User: Which surface of the DUF1273 domain-containing protein from a Clostridiales bacterium does this 68-residue minibinder cover?

Target: MIISFFGHSSYVYTIEDENRLLKMIEEVANGQSVDFYLGGYGDFDVLAKHCANQYKQKHIGSKLVFVTPYINEWLDSRKEYIRENYDETIYPELENVPLRYAISKRNEWIIRQSDYIFMFVKTHFGGAYKALIYAEKHKKKYANVFNGDFELY

Starting binder: SKMEKLKEQIEEVLEAFAAEDEGDIDEEEAKDVLRQLAWLAGASSEEQRELAAFFQETLERVKAEMKQ

Computed backbone of the complex, before any changes:
């Protein structure tokens, strides 16, 4: 089972947001082993990694997977951090993708791989909103955690 | 240096946004690309602030040119 996360990268997340996300992960995953696909950057990704790691500690076979938009020498500066904080690294085949689009194409690839997606989208613009629209267009199962109301669809 | 390479890539990214978006750059997407690049490159907090200042200067220049 593959679960991924897209939310506002600059936002003050509360303990209530964390608890809600933890509960929703447990309900969707229902004790299964989960590969959590994570981008590493931004406040929601930090929250998501924290919650995913808590689930992983309770459920043998689950993994934190860093999905990198780049494989060049730039990643070398983060290699130690990534090795210490994630179980696996995946590079989508983005060699022919211009630098401008590497992040968005990585995000689209993650969405296509996902069995379920947790969103935190308050505003109808920006990268998190674009991820939500892409997920809807591709008929992916997702829930928007922002309002506290739990919807599996 | 890494900083010089990053500044060149900021210009490249912003010019690509300007060329494709023609008068309506998605500034939040552009900022997000920059921030993620700097993070992956291991830029320090000080280096990130320098790059953000450079980004903002370059963005304002590009926007001014697009209004012409």
């Amino acid at each position: 089972m593959i679960i991924s996360f897209f939310g506002h990268s600059s936002y003050v997340y509360t303990i209530e947001d964390e608890n809600r996300l933890l509960k929703m992960i447990e309900e969707v995953a229902n004790g299964q082993s989960v590969d959590f696909y994570l981008g590493g950057y931004g406040d929601f990704d930090v929250l998501a990694k924290h919650c995913a790691n808590q689930y992983k500690q309770k459920h043998i076979g689950s993994k934190l997977v860093f999905v990198t938009p780049y494989i060049n020498e730039w990643l070398d500066s983060r290699k130690e951090y990534i090795r210490e904080n994630y179980d696996e690294t995946i590079y989508p085949e983005l060699e022919n993708v211009p630098l401008r689009y590497a992040i968005s194409k990585r995000n689209e690839w993650i969405i296509r791989q996902s069995d379920y997606i947790f969103m935190f989208v308050k505003t109808h613009f920006g990268g998190a909103y674009k991820a939500l629209i892409y997920a809807e267009k591709h008929k992916k199962k997702y829930a928007n955690v922002f309002n506290g109301d739990f919807e599996l669809y | 240096s890494k900083m010089e390479k990053l500044k060149e890539q900021i210009e490249e990214v912003l010019e690509a946004f300007a060329a494709e978006d023609e008068g309506d750059i998605d500034e939040e997407e552009a900022k997000d690309v920059l921030r993620q690049l700097a993070w992956l490159a291991g830029a320090s907090s000080e280096e990130q602030r320098e790059l953000a200042a450079f980004f903002q200067e370059t963005l304002e220049r590009v926007k001014a040119e697009m209004k012409q």

Model: Two binder helices cover the target's loops around Y41, Y70 and W74 and its helical stretch from L99 to R106. All structures and outcomes here come from a prediction model, and real binding may differ.

User: Does L37F with L40I leave the binder's predicted affinity intact?

Model: Yes, roughly. The original leucines touch target Y70, with L37 also reaching L99 and L40 reaching P69 and L75. The new design cannot be placed reliably, so the tie is unexplained. The starting binder remains the parent sequence.

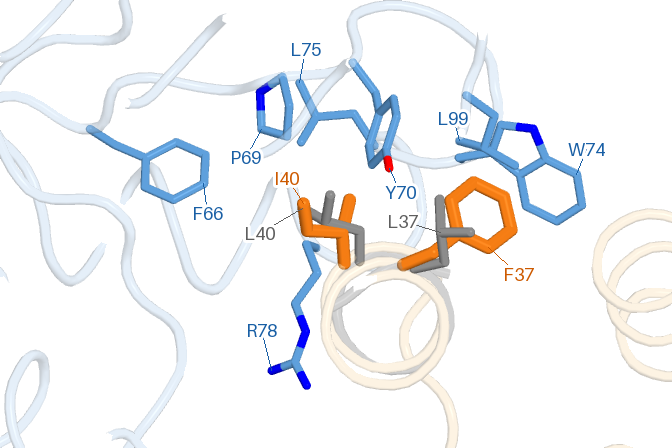
L37F and L40I near target Y70, L75 and L99, with old side chains gray, new ones orange and target residues blue. Each close-up shows one of several predicted models, with close polar atoms joined by dashes; some don't hold up in repeat predictions, and the text doesn't count them.

User: Would V33N with L40N bind weaker than the parent sequence, or stronger?

Model: Stronger, the model predicts. V33 only grazes the target, whereas N33 rests against its I103. N40 gives up target P69, keeps Y70 and L75, and adds backbone hydrogen bonds with S77. Either mutation could be responsible, and both are carried forward.

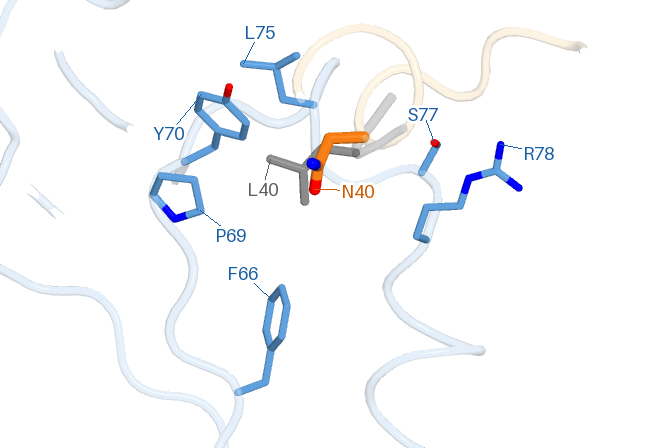
L40N among target P69, Y70, L75 and S77.

User: Where does R35K with Q36M land relative to the parent sequence?

Model: Below it in the predictions. K35 still meets target Y41, but M36 trades Y41 and a hydrogen bond to target R106 for packing on F66 and P69. Losing that polar bond may be the cost, though neither mutation is isolated.

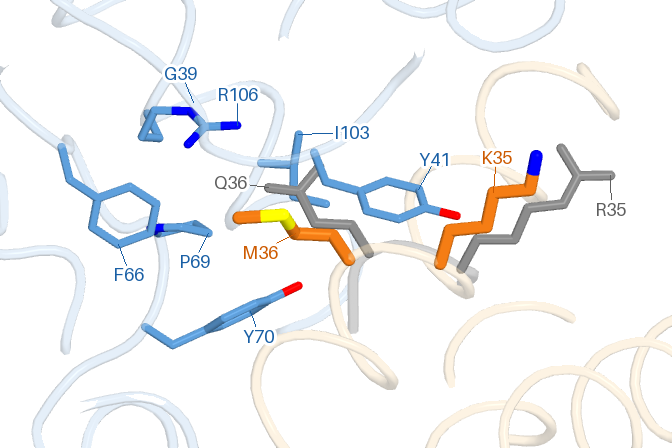
R35K and Q36M near target Y41, F66 and R106.

User: Can K5M with E28D out-bind the parent sequence?

Model: No, it is predicted to fall short. M5 touches target W74 as lysine does, but D28 largely loses glutamate's contacts with target F125 and G126, perhaps because it is one carbon shorter.

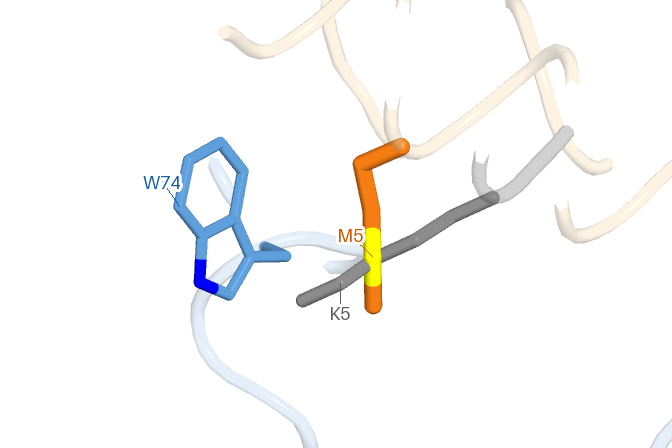
K5M beside target W74.

User: Does A16G leave affinity intact?

Model: Predicted affinity actually rises sharply, and G16 joins the parent sequence. Glycine gives up most of alanine's contact with target R100, while binder E12, F17 and E20 gain packing on target L99, Y101 and R100, respectively. Removing the methyl group may let these neighbours settle closer.

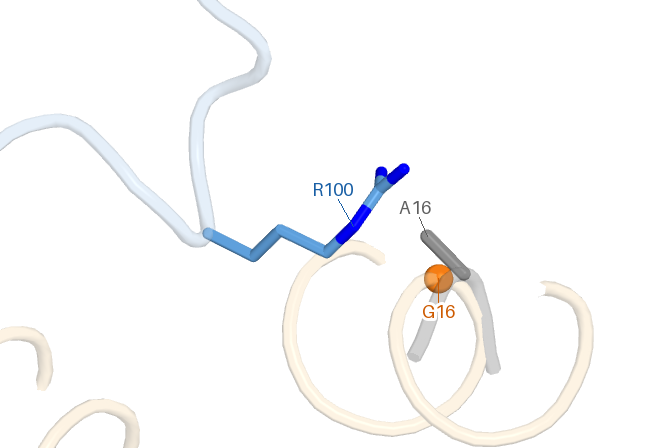
A16G beside target R100, with the old binder laid onto the new pose.

User: Would G42M bind weaker or stronger?

Model: Weaker, by the prediction. This loop glycine hardly reaches target R78, while methionine lies against S77 and R78. However, binder N40 loses a hydrogen bond to target T68, and E12 leaves target L99, so the bulk may disturb the wider fit.

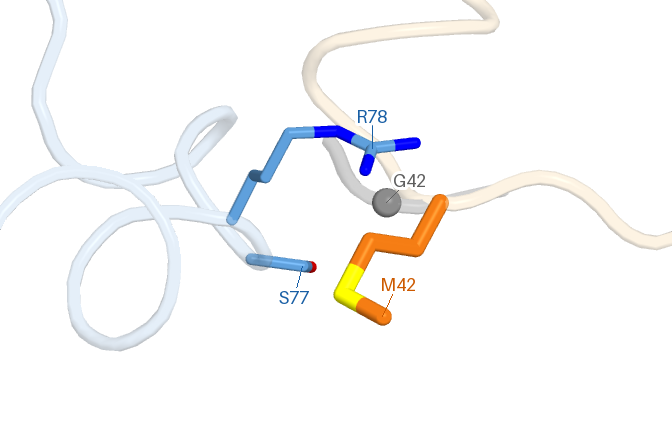
G42M beside target S77 and R78.

User: Where does E29D with N33Y land?

Model: Far below the parent sequence, as modelled. E29 bonds to target S104 and pairs with K130, while N33 hydrogen-bonds to target Y70 and the R100 backbone. A shorter acid and a bulky ring could disrupt these links, but there is no dependable pose to show it.

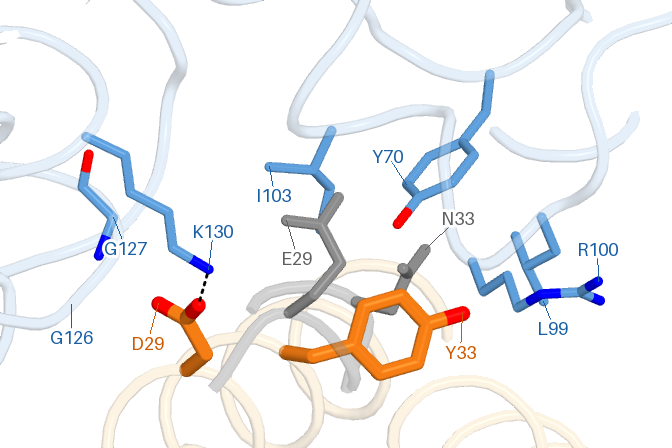
E29D and N33Y near target Y70, R100 and K130.

User: Can F17L out-bind the parent sequence?

Model: No, its predicted binding is much weaker. F17 lies against target R100 and Y101, whereas leucine only brushes Y101. A broad, flat ring probably suits those arginine and tyrosine side chains better than a branched one does.

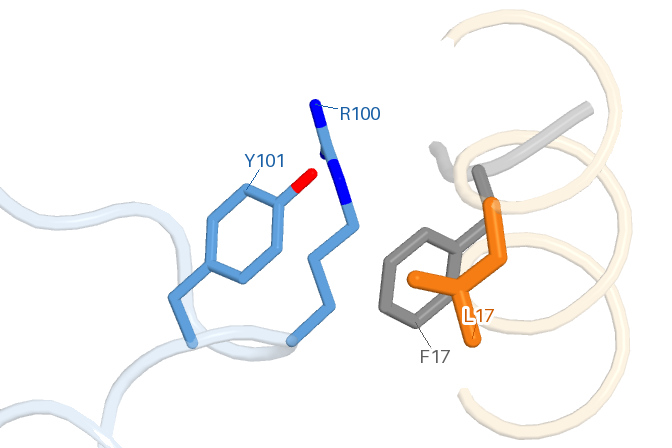
F17L beside target R100 and Y101.

User: Does W39F preserve affinity?

Model: Computed affinity actually increases, so F39 is kept. Phenylalanine retains packing on target G40, Y41, F66 and Y86, but sheds tryptophan's packing on R78, Y81 and I82 and its hydrogen bond to the G40 backbone. The smaller ring may fit more easily, though the contacts alone do not explain the gain.

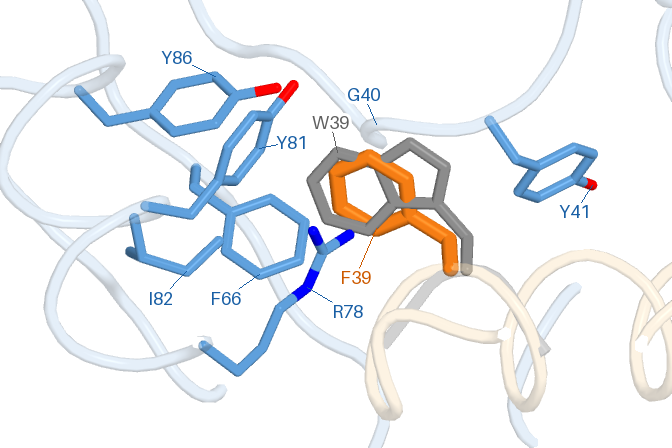
W39F among target G40, Y41, F66, Y81 and Y86.

User: Would F39Q bind weaker or stronger?

Model: Far weaker, the model suggests, and its placement is uncertain. A flexible, polar glutamine is probably a poor substitute for a ring among the target's aromatic Y41, F66 and Y86.

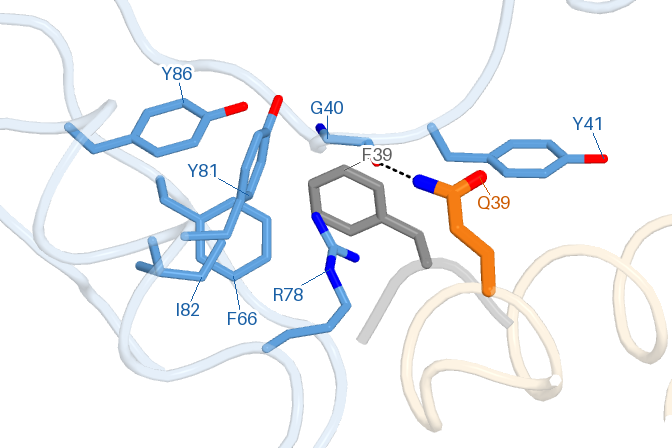
F39Q among target Y41, F66 and Y86.

User: Where does F17E with N40Q land?

Model: Far below the parent sequence, with a shift in the predicted pose. E17 loses the ring's hold on target R100 and Y101. Q40 exchanges the hydrogen bond to target T68 for contacts with Y70 and S77. Given F17L, losing the ring is a plausible cause, but both mutations may contribute.

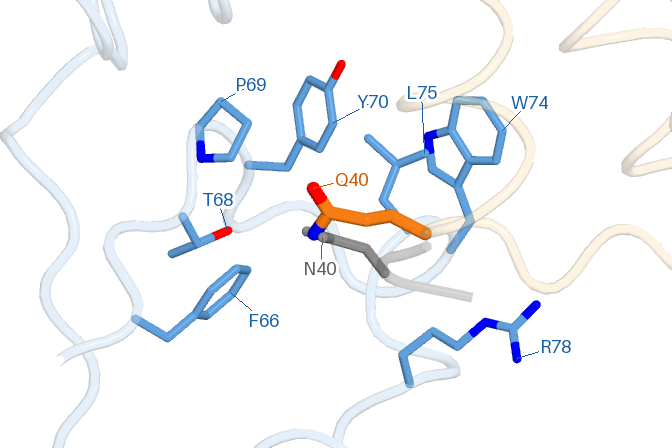
N40Q near target T68, P69 and Y70.

User: Can L37E out-bind the parent sequence?

Model: No, it is expected to fall far short. L37 rests on target Y70, and burying a charge there would probably be costly. No reliable pose emerges to confirm that explanation.

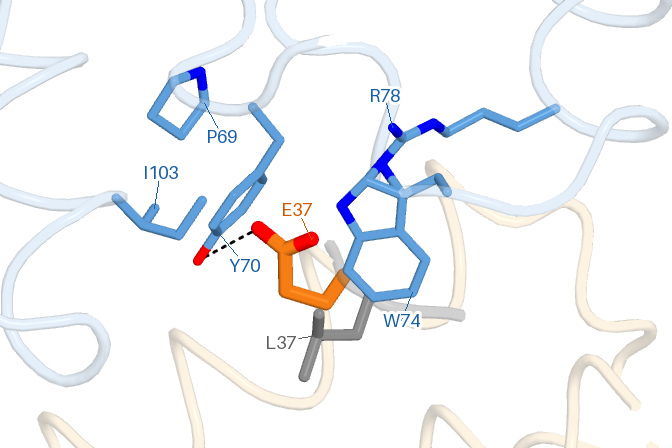
L37E near target P69, Y70 and W74.

User: Does Q9L with Q36V leave affinity intact?

Model: No, predicted affinity drops steeply. L9 keeps target L99 and adds W74. V36 still touches target Y70 and I103, but loses Y41, P69 and glutamine's hydrogen bonds to R106 and the G39 backbone. As with Q36M, this suggests a need for a long polar side chain, without isolating it.

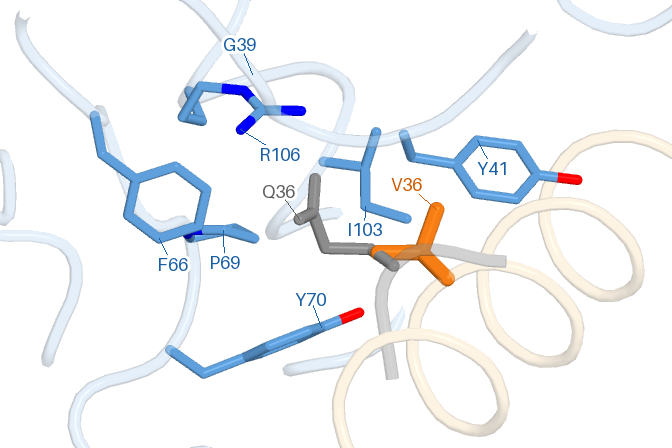
Q36V near target G39, Y70, I103 and R106.

User: Would E29Y bind weaker or stronger?

Model: Much weaker, according to the prediction. Tyrosine keeps the hydrogen bonds to target S104 and adds one to the R100 backbone, but cannot form glutamate's salt bridge with target K130. The negative charge seems to matter more than the extra bond.

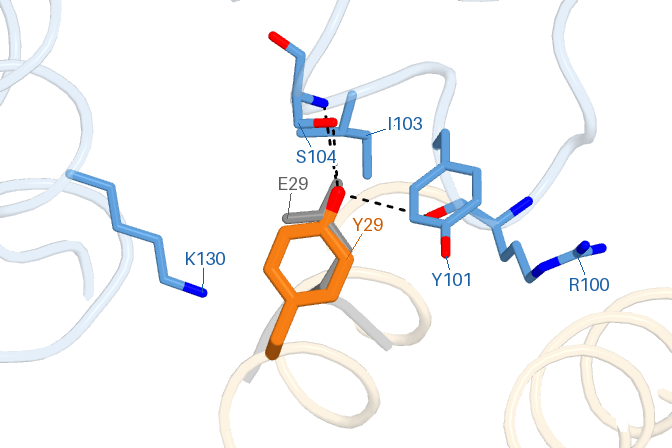
E29Y near target R100, S104 and K130.

User: Where does G42L land?

Model: Below the parent sequence, as computed. Leucine gains packing on target R78 and Y81, but binder Q9, V13 and F17 lose theirs on target L99, R100 and Y101, respectively. As with methionine, local contact appears to come at the expense of the fit elsewhere.

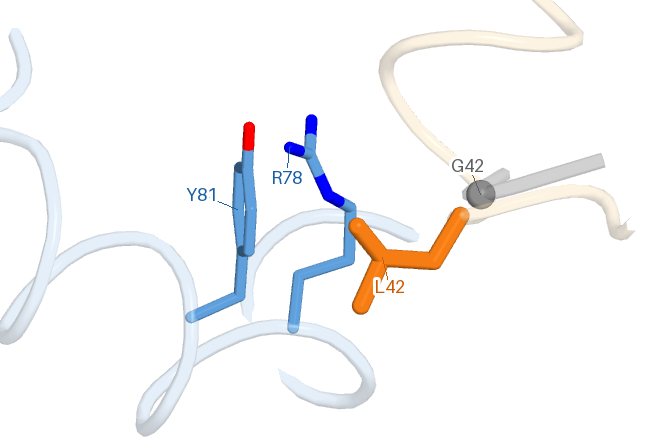
G42L beside target R78 and Y81.

User: Can F39Y with A41V out-bind the parent sequence?

Model: No, it falls far short in the model, with no trustworthy pose. Tyrosine adds a hydroxyl where F39 meets the target's aromatic cluster, and valine adds bulk where A41 skims target R78. Either could interfere.

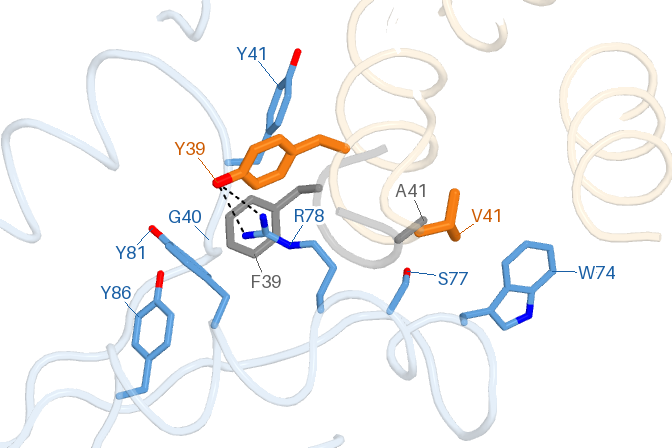
F39Y and A41V near target Y41, R78 and Y86.

User: Does N33I preserve affinity?

Model: No, modelled affinity falls greatly. Isoleucine touches target R100 instead of I103 and loses asparagine's hydrogen bonds to Y70 and the R100 backbone. Binder E29 also loses its bonds to target S104. Hydrophobic contact apparently cannot replace this polar network.

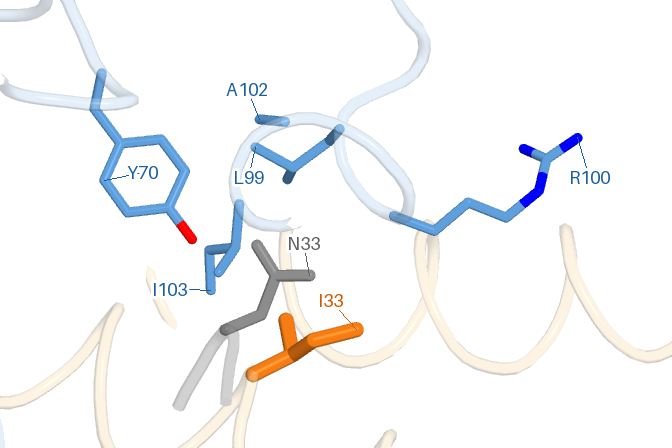
N33I among target Y70, R100 and I103.

User: Would D32K with A41G bind weaker or stronger?

Model: Far weaker is the expectation. K32 loses aspartate's hydrogen bond to target Y41 and brings a positive charge near target K130, whose salt bridge with binder E29 disappears. G41, like alanine, makes little contact. Repulsion is a plausible cause, although glycine may also loosen the helix.

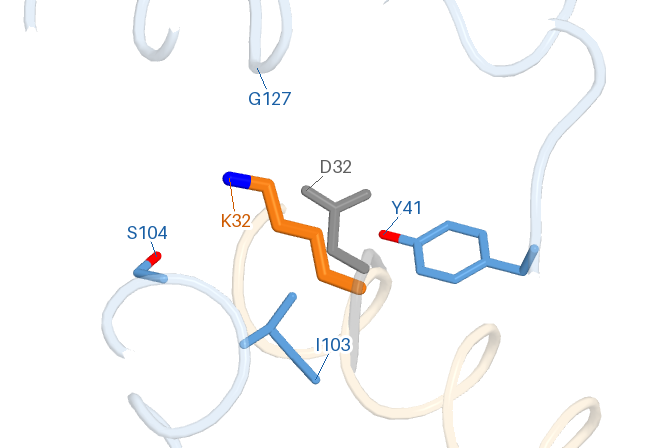
D32K near target Y41, I103 and S104.

User: Where does N33T land?

Model: Far below the parent sequence in predicted binding. Threonine touches target L99 but makes none of asparagine's bonds to Y70 and R100. Polarity alone seems insufficient, so the amide's reach and geometry probably matter.

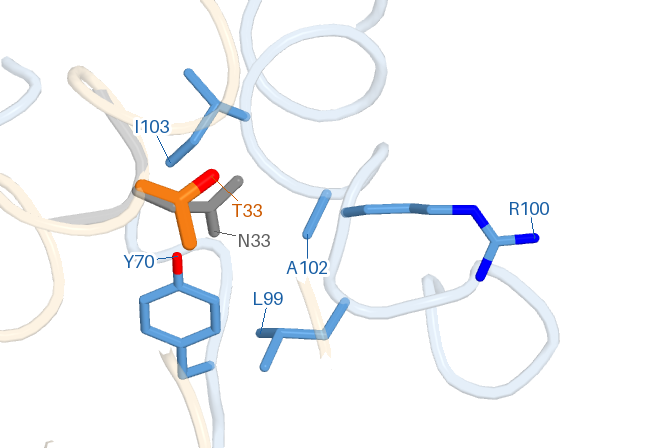
N33T among target Y70, L99 and R100.

User: Which design comes out best overall?

Model: The one carrying A16G, V33N, W39F and L40N. It is predicted to bind far better than the starting binder, and its interface is modelled with confidence.

Final binder: SKMEKLKEQIEEVLEGFAAEDEGDIDEEEAKDNLRQLAFNAGASSEEQRELAAFFQETLERVKAEMKQ

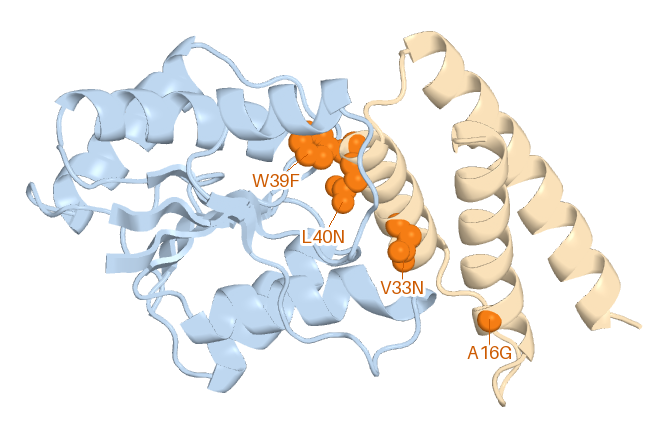
The final complex, with the target pale blue, the binder pale orange and side chains that differ from the start as orange spheres.

User: What does this target want from a binder?

Model: The predictions favor a precisely shaped polar face on the binder's second helix: N33 bonding to target Y70 and the R100 backbone, and an acidic E29 pairing with target K130. Binder D32, Q36 and N40 add hydrogen bonds to target Y41, R106 and T68, respectively, though their evidence comes only from paired mutations.

Around that face, they favor hydrophobic packing: F17 against target R100 and Y101, L37 against target Y70, and F39 among target Y41, F66 and Y86. Glycine does best among the residues tried at binder positions 16 and 42.

They argue against removing the rings at binder positions 17 and 39, replacing the amide at 33, placing a charge at 37, enlarging 42 and, more tentatively, bringing positive charge near target K130.